# Substitutions in a minibinder against a PC4 domain protein

The target is the transcriptional coactivator p15 (PC4) C-terminal domain-containing protein from Leptospirillum sp. Group III.

Target sequence: MNDLQQKASELRSTLPKTGGGTAPVDQGIRLATFQRPEGELRLTWNTYEGRPYIRFQLWSKGEDGSFWPVKGQGFTIKIKELPDLAEGVSRALDMALKETASNPPTPRSSFEGTDLF

Starting binder sequence: SDEIFSALDEFTRVLMLVSILMTFAGPVMGPASSEEISEEERQRYLEIFREAKRENDELIKRFREIA

Here is the predicted structure of the unmutated complex.
């Protein structure tokens, strides 16, 4: 988790020692959360000037367990772009099907994944 | 509208499933990579992917109607 390479020098006085100040509030409605090693990728529903959109934004977990958005690691999807996004997912599923049909599976067999039936 | 939220709810389930399966079936070659994945398990994963694809393909149509 805490790599020594990024070590305590990042935790010096340049970081808030009182727990990072007030953690920001995610203004969007949470639709999904994807787990990442040091935080989470959030998919939220948002509104701007009466127009809805969804947002993918990476949030990192601070020392006190609070979450902070990672600048530059987020993007929005307009509602009119959802068909194109879903088409992209469809093509990814096609590739996954081809991989699974033609290659030996390589799943992990001993943890909470879907390796049990 | 209620239709967009319903479609997004289904889409998030597809995304969550794809995320889990892509991690499981693709890049994770950890210490358990030496196992004998049975043909039965492979067919199970294929069925899951096919179902996700069917649901997602239907979502494309629904999103086009909403967009």
């Amino acid at each position: 988790m805490n790599d020594l390479q990024q070590k305590a020098s990042e935790l010096r006085s340049t970081l808030p020692k009182t727990g990072g100040g007030t953690a920001p509030v995610d203004q969007g409605i949470r639709l999904a959360t994807f787990q990442r090693p040091e935080g989470e990728l959030r998919l939220t529903w948002n509104t701007y000037e009466g127009r809805p959109y969804i947002r993918f934004q990476l949030w990192s977990k601070g020392e006190d367990g609070s979450f902070w958005p990672v600048k530059g690691q987020g993007f929005t999807i307009k509602i009119k772009e959802l068909p194109d996004l879903a088409e992209g997912v469809s093509r990814a599923l096609d590739m996954a099907l081809k991989e699974t049909a033609s290659n030996p599976p390589t799943p992990r067999s001993s943890f909470e994944g879907t390796d049990l039936f | 509208s209620d239709e967009i939220f319903s479609a997004l709810d289904e889409f998030t389930r597809v995304l969550m499933l794809v995320s889990i399966l892509m991690t499981f079936a693709g890049p994770v070659m950890g210490p358990a990579s030496s196992e004998e994945i049975s043909e039965e398990e492979r067919q199970r994963y294929l069925e899951i992917f096919r179902e996700a694809k069917r649901e997602n393909d239907e979502l494309i149509k629904r999103f086009r109607e909403i967009a």

All structures and binding effects here come from computation, not measurement.

## Trial 1: R42Q/A67Q

The binder's Arg42 rests against the target's Thr100 and hydrogen-bonds to its backbone, while the binder's last residue, Ala67, touches the target's Lys80 and Pro83. R42Q/A67Q is predicted to weaken binding greatly compared with the starting design, our first reference. The binder cannot be placed reliably, and either substitution could be responsible.

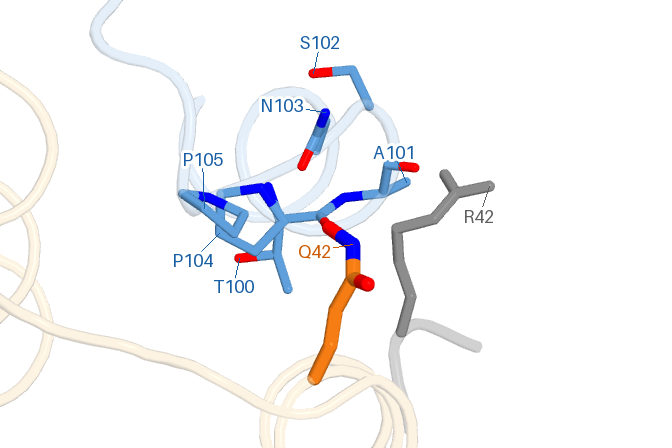
R42Q near the target's Thr100 to Pro105, with the old side chain gray, the new one orange and target residues blue. In every panel, a dashed line is a polar contact in that particular model; the discussion ignores those that don't recur across predictions.

## Trial 2: M16Q

Met16, in the binder's first helix, lies against the target's Phe34. Following M16Q, the binder is expected to bind more tightly. Glutamine keeps that contact and also reaches the target's Ala32. Similar in length but polar at its tip, it may better suit a spot beside a strand's backbone. This variant becomes the reference.

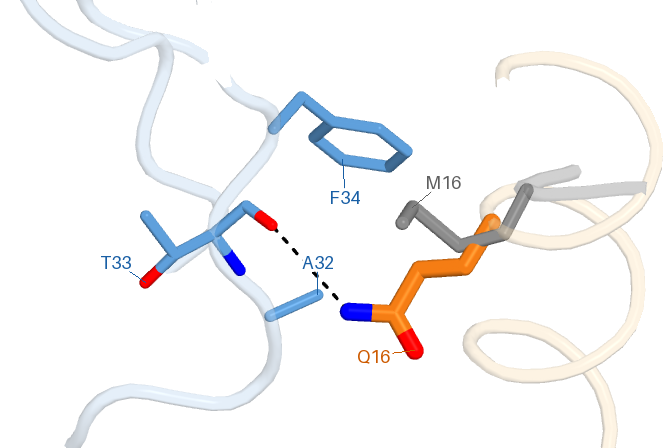
M16Q beside the target's Ala32, Thr33 and Phe34.

## Trial 3: R64L

Arg64, in the binder's second helix, touches the target's Pro83 and forms a salt bridge with its Glu87. As a result of R64L, predicted affinity decreases sharply. No dependable binding mode emerges. Leucine cannot pair with glutamate, which suggests that the charge matters here.

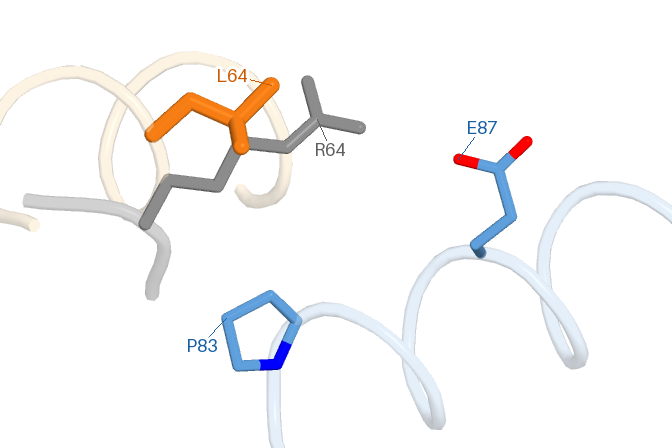
R64L with the target's Pro83 and Glu87.

## Trial 4: F63W

The binder's Phe63 nestles against the target's Leu82, Pro83 and Ala86. In the F63W variant, the modelled hold on the target is much weaker. The binder's position becomes uncertain, perhaps because the larger indole ring fits this nonpolar patch poorly.

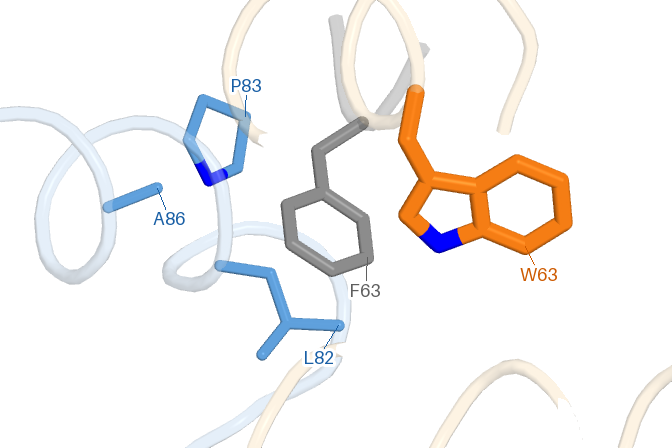
F63W, superimposed on the reference, with the target's Leu82, Pro83 and Ala86.

## Trial 5: F63L

Here the same binder phenylalanine, on the target's Leu82, Pro83 and Ala86, gives way to a smaller side chain. The F63L variant is predicted to bind far less avidly than the reference. Again the placement is unreliable. With both tryptophan and leucine faring badly, the site seems to require shape as well as hydrophobicity.

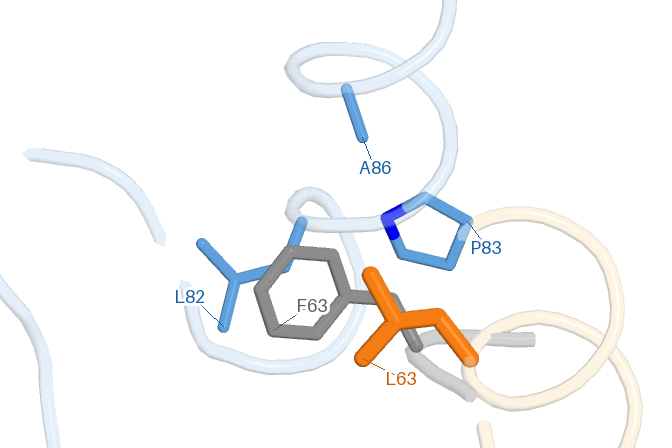
F63L against the target's Leu82, Pro83 and Ala86.

## Trial 6: I4N/Q16T

In the binder's first helix, Ile4 touches the target's Trp45, and Gln16 touches the target's Ala32 and Phe34. I4N/Q16T greatly weakens predicted binding. The complex has no trustworthy arrangement. Asparagine puts an amide beside an aromatic ring and threonine shortens the reach of position 16, but their effects cannot be separated.

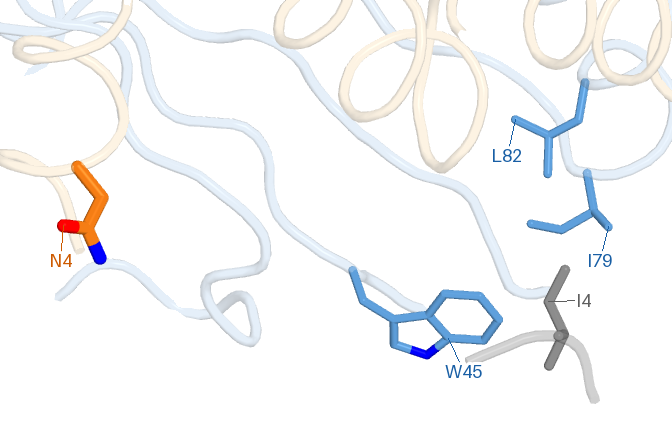
I4N, overlaid on the reference, near the target's Trp45, Ile79 and Leu82.

## Trial 7: N56F/F63M

The binder's Asn56 hydrogen-bonds to the backbone of the target's Ala86 and touches its Val89. The binder's Phe63 covers the target's Leu82, Pro83 and Ala86. Following N56F/F63M, the binder is expected to bind much less tightly. It finds no convincing position. Both a hydrogen-bonding amide and the ring at 63 are gone, and either loss might suffice.

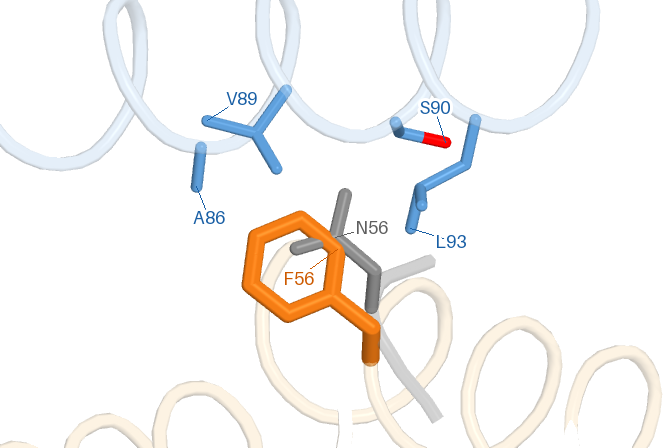
N56F with the target's Ala86, Val89, Ser90 and Leu93.

## Trial 8: S19D/A25F

Ser19, in the binder's first helix, touches the target's Phe34, whereas Ala25, in the binder's loop, has no lasting target contact. As a result of S19D/A25F, computed affinity increases. Asp19 stays against Phe34 and adds a salt bridge to the target's Arg36, while Phe25 grazes the target's Thr100. The charge pair is a plausible explanation, but neither substitution is tested alone. Both enter the reference.

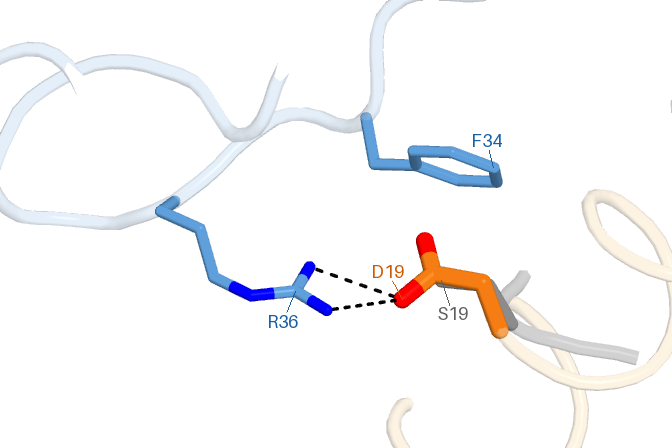
S19D beside the target's Phe34 and Arg36.

## Trial 9: A67L

The binder's terminal Ala67 touches the target's Lys80 and Pro83. In the A67L variant, the predicted hold on the target is essentially unchanged. Leucine keeps Pro83 and trades Lys80 for the target's Ile79 and Leu82. A chain end may be too mobile to profit from these nonpolar contacts. The reference keeps alanine.

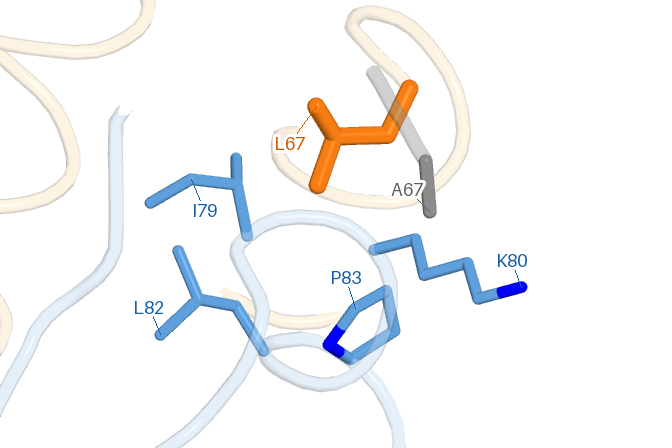
A67L among the target's Ile79, Lys80, Leu82 and Pro83.

## Trial 10: M22L

Met22, at the end of the binder's first helix, makes no steady contact with the target. The M22L variant is predicted to bind about as well as the reference. Leucine makes none either, which probably explains the tolerance. Methionine stays.

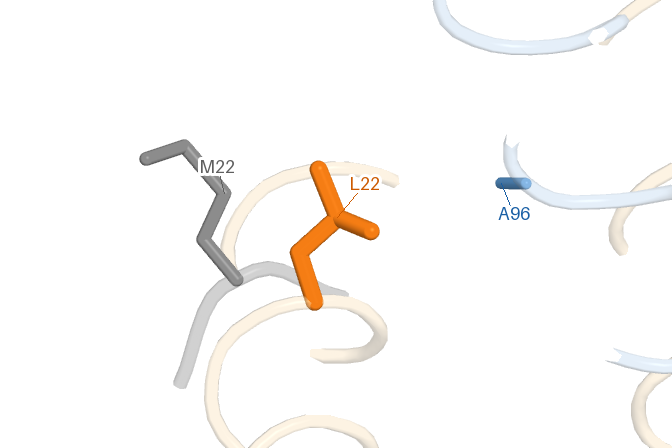
M22L near the target's Ala96.

## Trial 11: A32M

The binder's own Ala32 sits in its loop, without lasting target contact. A32M has no appreciable effect on predicted binding. The longer side chain also finds no partner, and it is not carried forward.

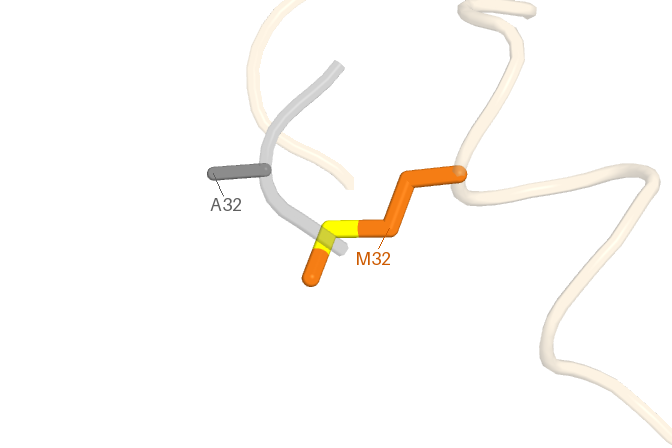
A32M, with the earlier binder overlaid on the variant and no target residue close enough to draw.

## Trial 12: L8I

Leu8, in the binder's first helix, sits against the target's Trp45 and Leu82. Following L8I, the binder is expected to bind far less tightly. Isoleucine touches the same residues, so the contacts do not explain the drop. Its branch close to the backbone may fit less well or strain the helix.

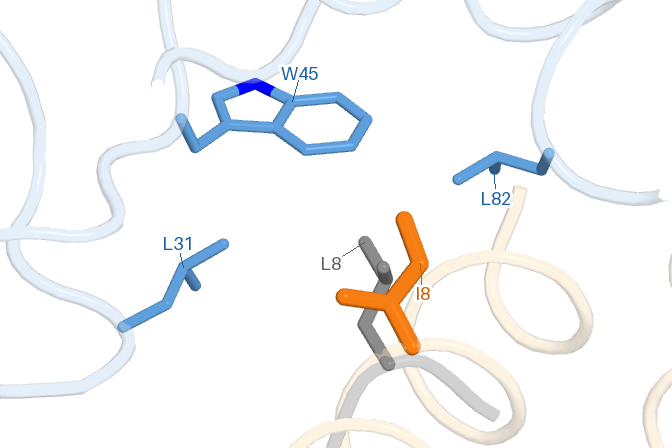
L8I with the target's Leu31, Trp45 and Leu82.

## Trial 13: L15W/R42W

The binder's Leu15 lies against the target's Phe34, and the binder's Arg42 now only brushes the target's Thr100, Pro104 and Pro105. As a result of L15W/R42W, predicted affinity falls steeply. No reliable complex emerges. Crowding by either tryptophan is possible.

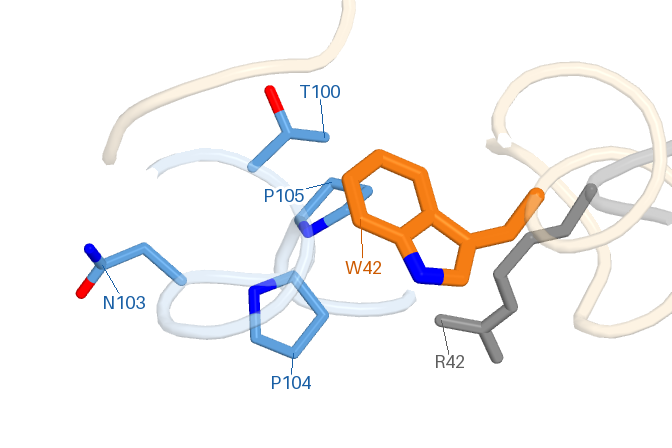
R42W near the target's Thr100, Asn103, Pro104 and Pro105.

## Trial 14: A32D

This substitution puts a charge in place of the binder's Ala32, which has no steady partner on the target. In the A32D variant, the modelled hold is about the same. Aspartate, like methionine, stays out of regular contact, so this position seems to lie outside the interface. The reference stands.

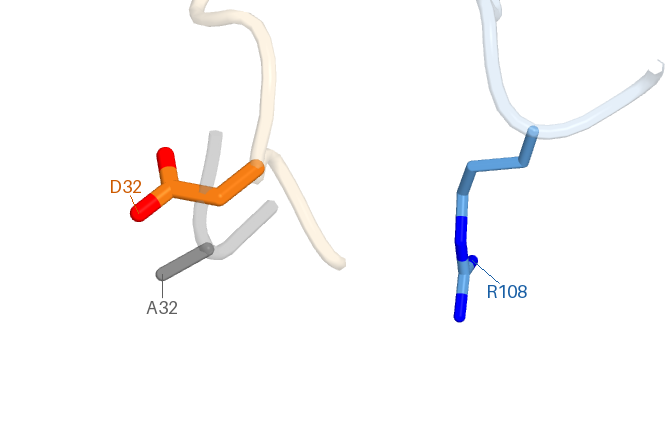
A32D and the target's Arg108.

## Trial 15: D57Y

Asp57, in the binder's second helix, hydrogen-bonds to the target's Ser90. The D57Y variant is predicted to bind less avidly than the reference. Tyrosine only skims Ser90. The binder's Lys53 also loses its hydrogen bond to that serine and its contact with the target's Leu93, and the binder's Asn56 leaves the target's Val89. The bulky ring probably disturbs a small polar network.

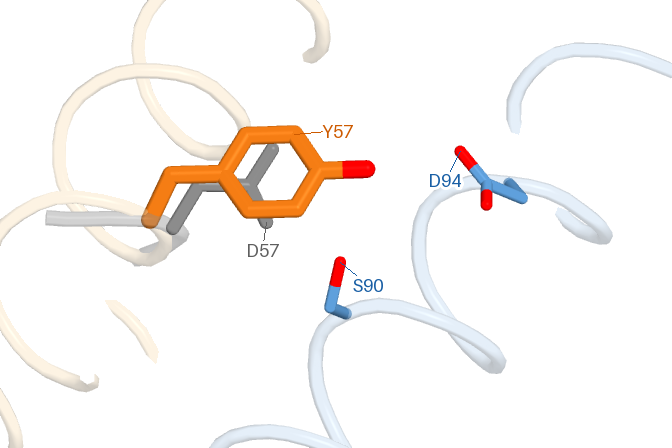
D57Y beside the target's Ser90 and Asp94.

## Trial 16: F63Y/A67Q

The binder's Phe63 meets the target's Leu82, Pro83 and Ala86, and the binder's Ala67 meets the target's Lys80 and Pro83. F63Y/A67Q is predicted to weaken binding severely. The binder's placement is again doubtful. A hydroxyl may be unwelcome on this nonpolar patch, but Gln67 also appears in the poor variant of trial 1, so neither can be singled out.

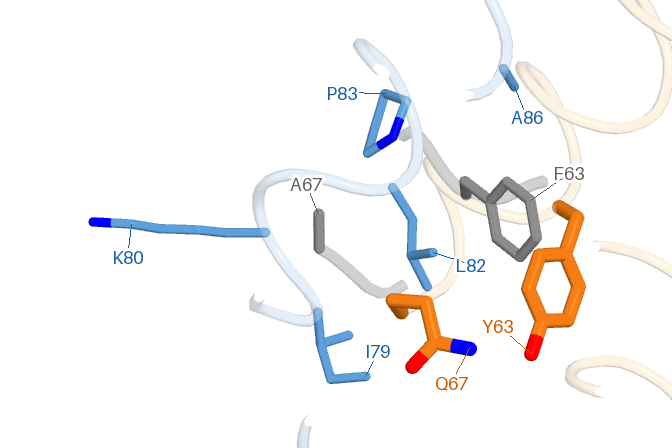
F63Y/A67Q, superimposed on the reference, with the target's Ile79, Lys80, Leu82, Pro83 and Ala86.

## Trial 17: T23G

Thr23, where the binder's loop begins, has no steady target contact. Following T23G, the binder is expected to bind more tightly. Glycine makes no contact itself, but the binder's Met22 now reaches the target's Ala92 and Ala96, and the binder's Phe24 reaches the target's Val89. Glycine's backbone freedom may let these neighbors settle onto the target. This variant becomes the reference.

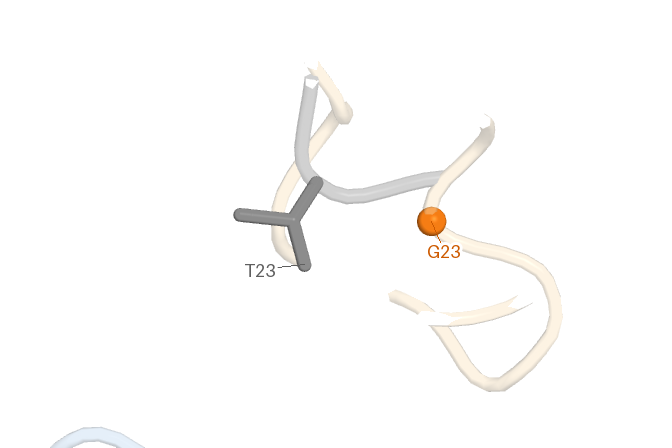
T23G, with no target residue near enough to draw.

## Trial 18: R42F

In the reference, the binder's Arg42 rests on the target's Thr100. As a result of R42F, computed affinity decreases. Phenylalanine keeps that contact and adds the target's Pro104 and Pro105. Elsewhere, however, the binder's Gln16 loses a hydrogen bond to the backbone of the target's Thr33, and the binder's Met22 and Phe24 leave the target's Ala92 and Val89, respectively. The local gain may come at the cost of the wider fit, and arginine stays.

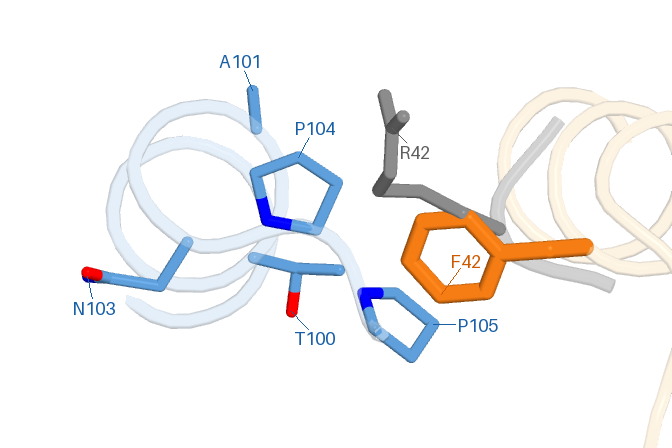
R42F with the target's Thr100, Ala101, Asn103, Pro104 and Pro105.

## The resulting design

The best design is that of trial 17, carrying M16Q/S19D/T23G/A25F. It is predicted to bind far better than the starting design, with a confidently modelled interface.

Final binder sequence: SDEIFSALDEFTRVLQLVDILMGFFGPVMGPASSEEISEEERQRYLEIFREAKRENDELIKRFREIA

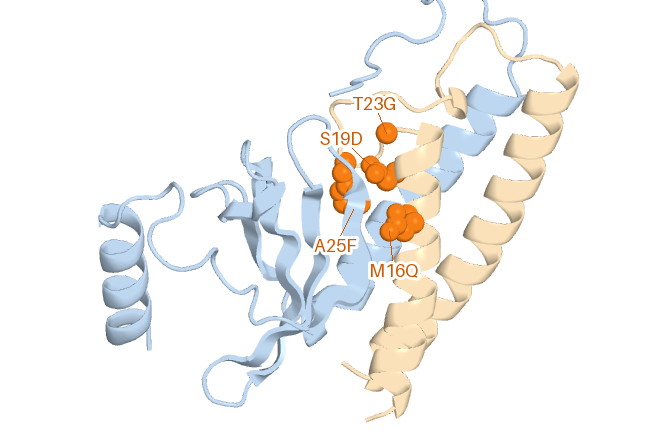
The final complex, with the target pale blue, the binder pale orange and the substituted side chains as orange spheres.

## What this target wants from a binder

The predictions favor well-fitted nonpolar side chains along both binder helices. Leu8 suits the target's Trp45 and Leu82, and Phe63 suits its Leu82, Pro83 and Ala86. Even conservative replacements at these two positions fare badly. The binder's Ile4, Phe5, Phe11, Leu15 and Phe49 extend the hydrophobic surface, though none is tested alone.

They also favor matched polar partners: the binder's Gln16 with the target's Thr33 backbone, Asp19 with the target's Arg36, Lys53 and Asp57 with the target's Ser90, and Arg64 with the target's Glu87.

In the loop, the predictions favor glycine at binder position 23. With it, the binder's Met22 and Phe24 lie on the target's helix, and the binder's Phe25 meets the target's Phe34, Leu41 and Phe56.

The models argue against reshaping binder positions 8 and 63, replacing Arg64 with leucine, and placing aromatic rings at 42 or 57. Changes at binder position 32, or leucine at 67, bring no predicted gain.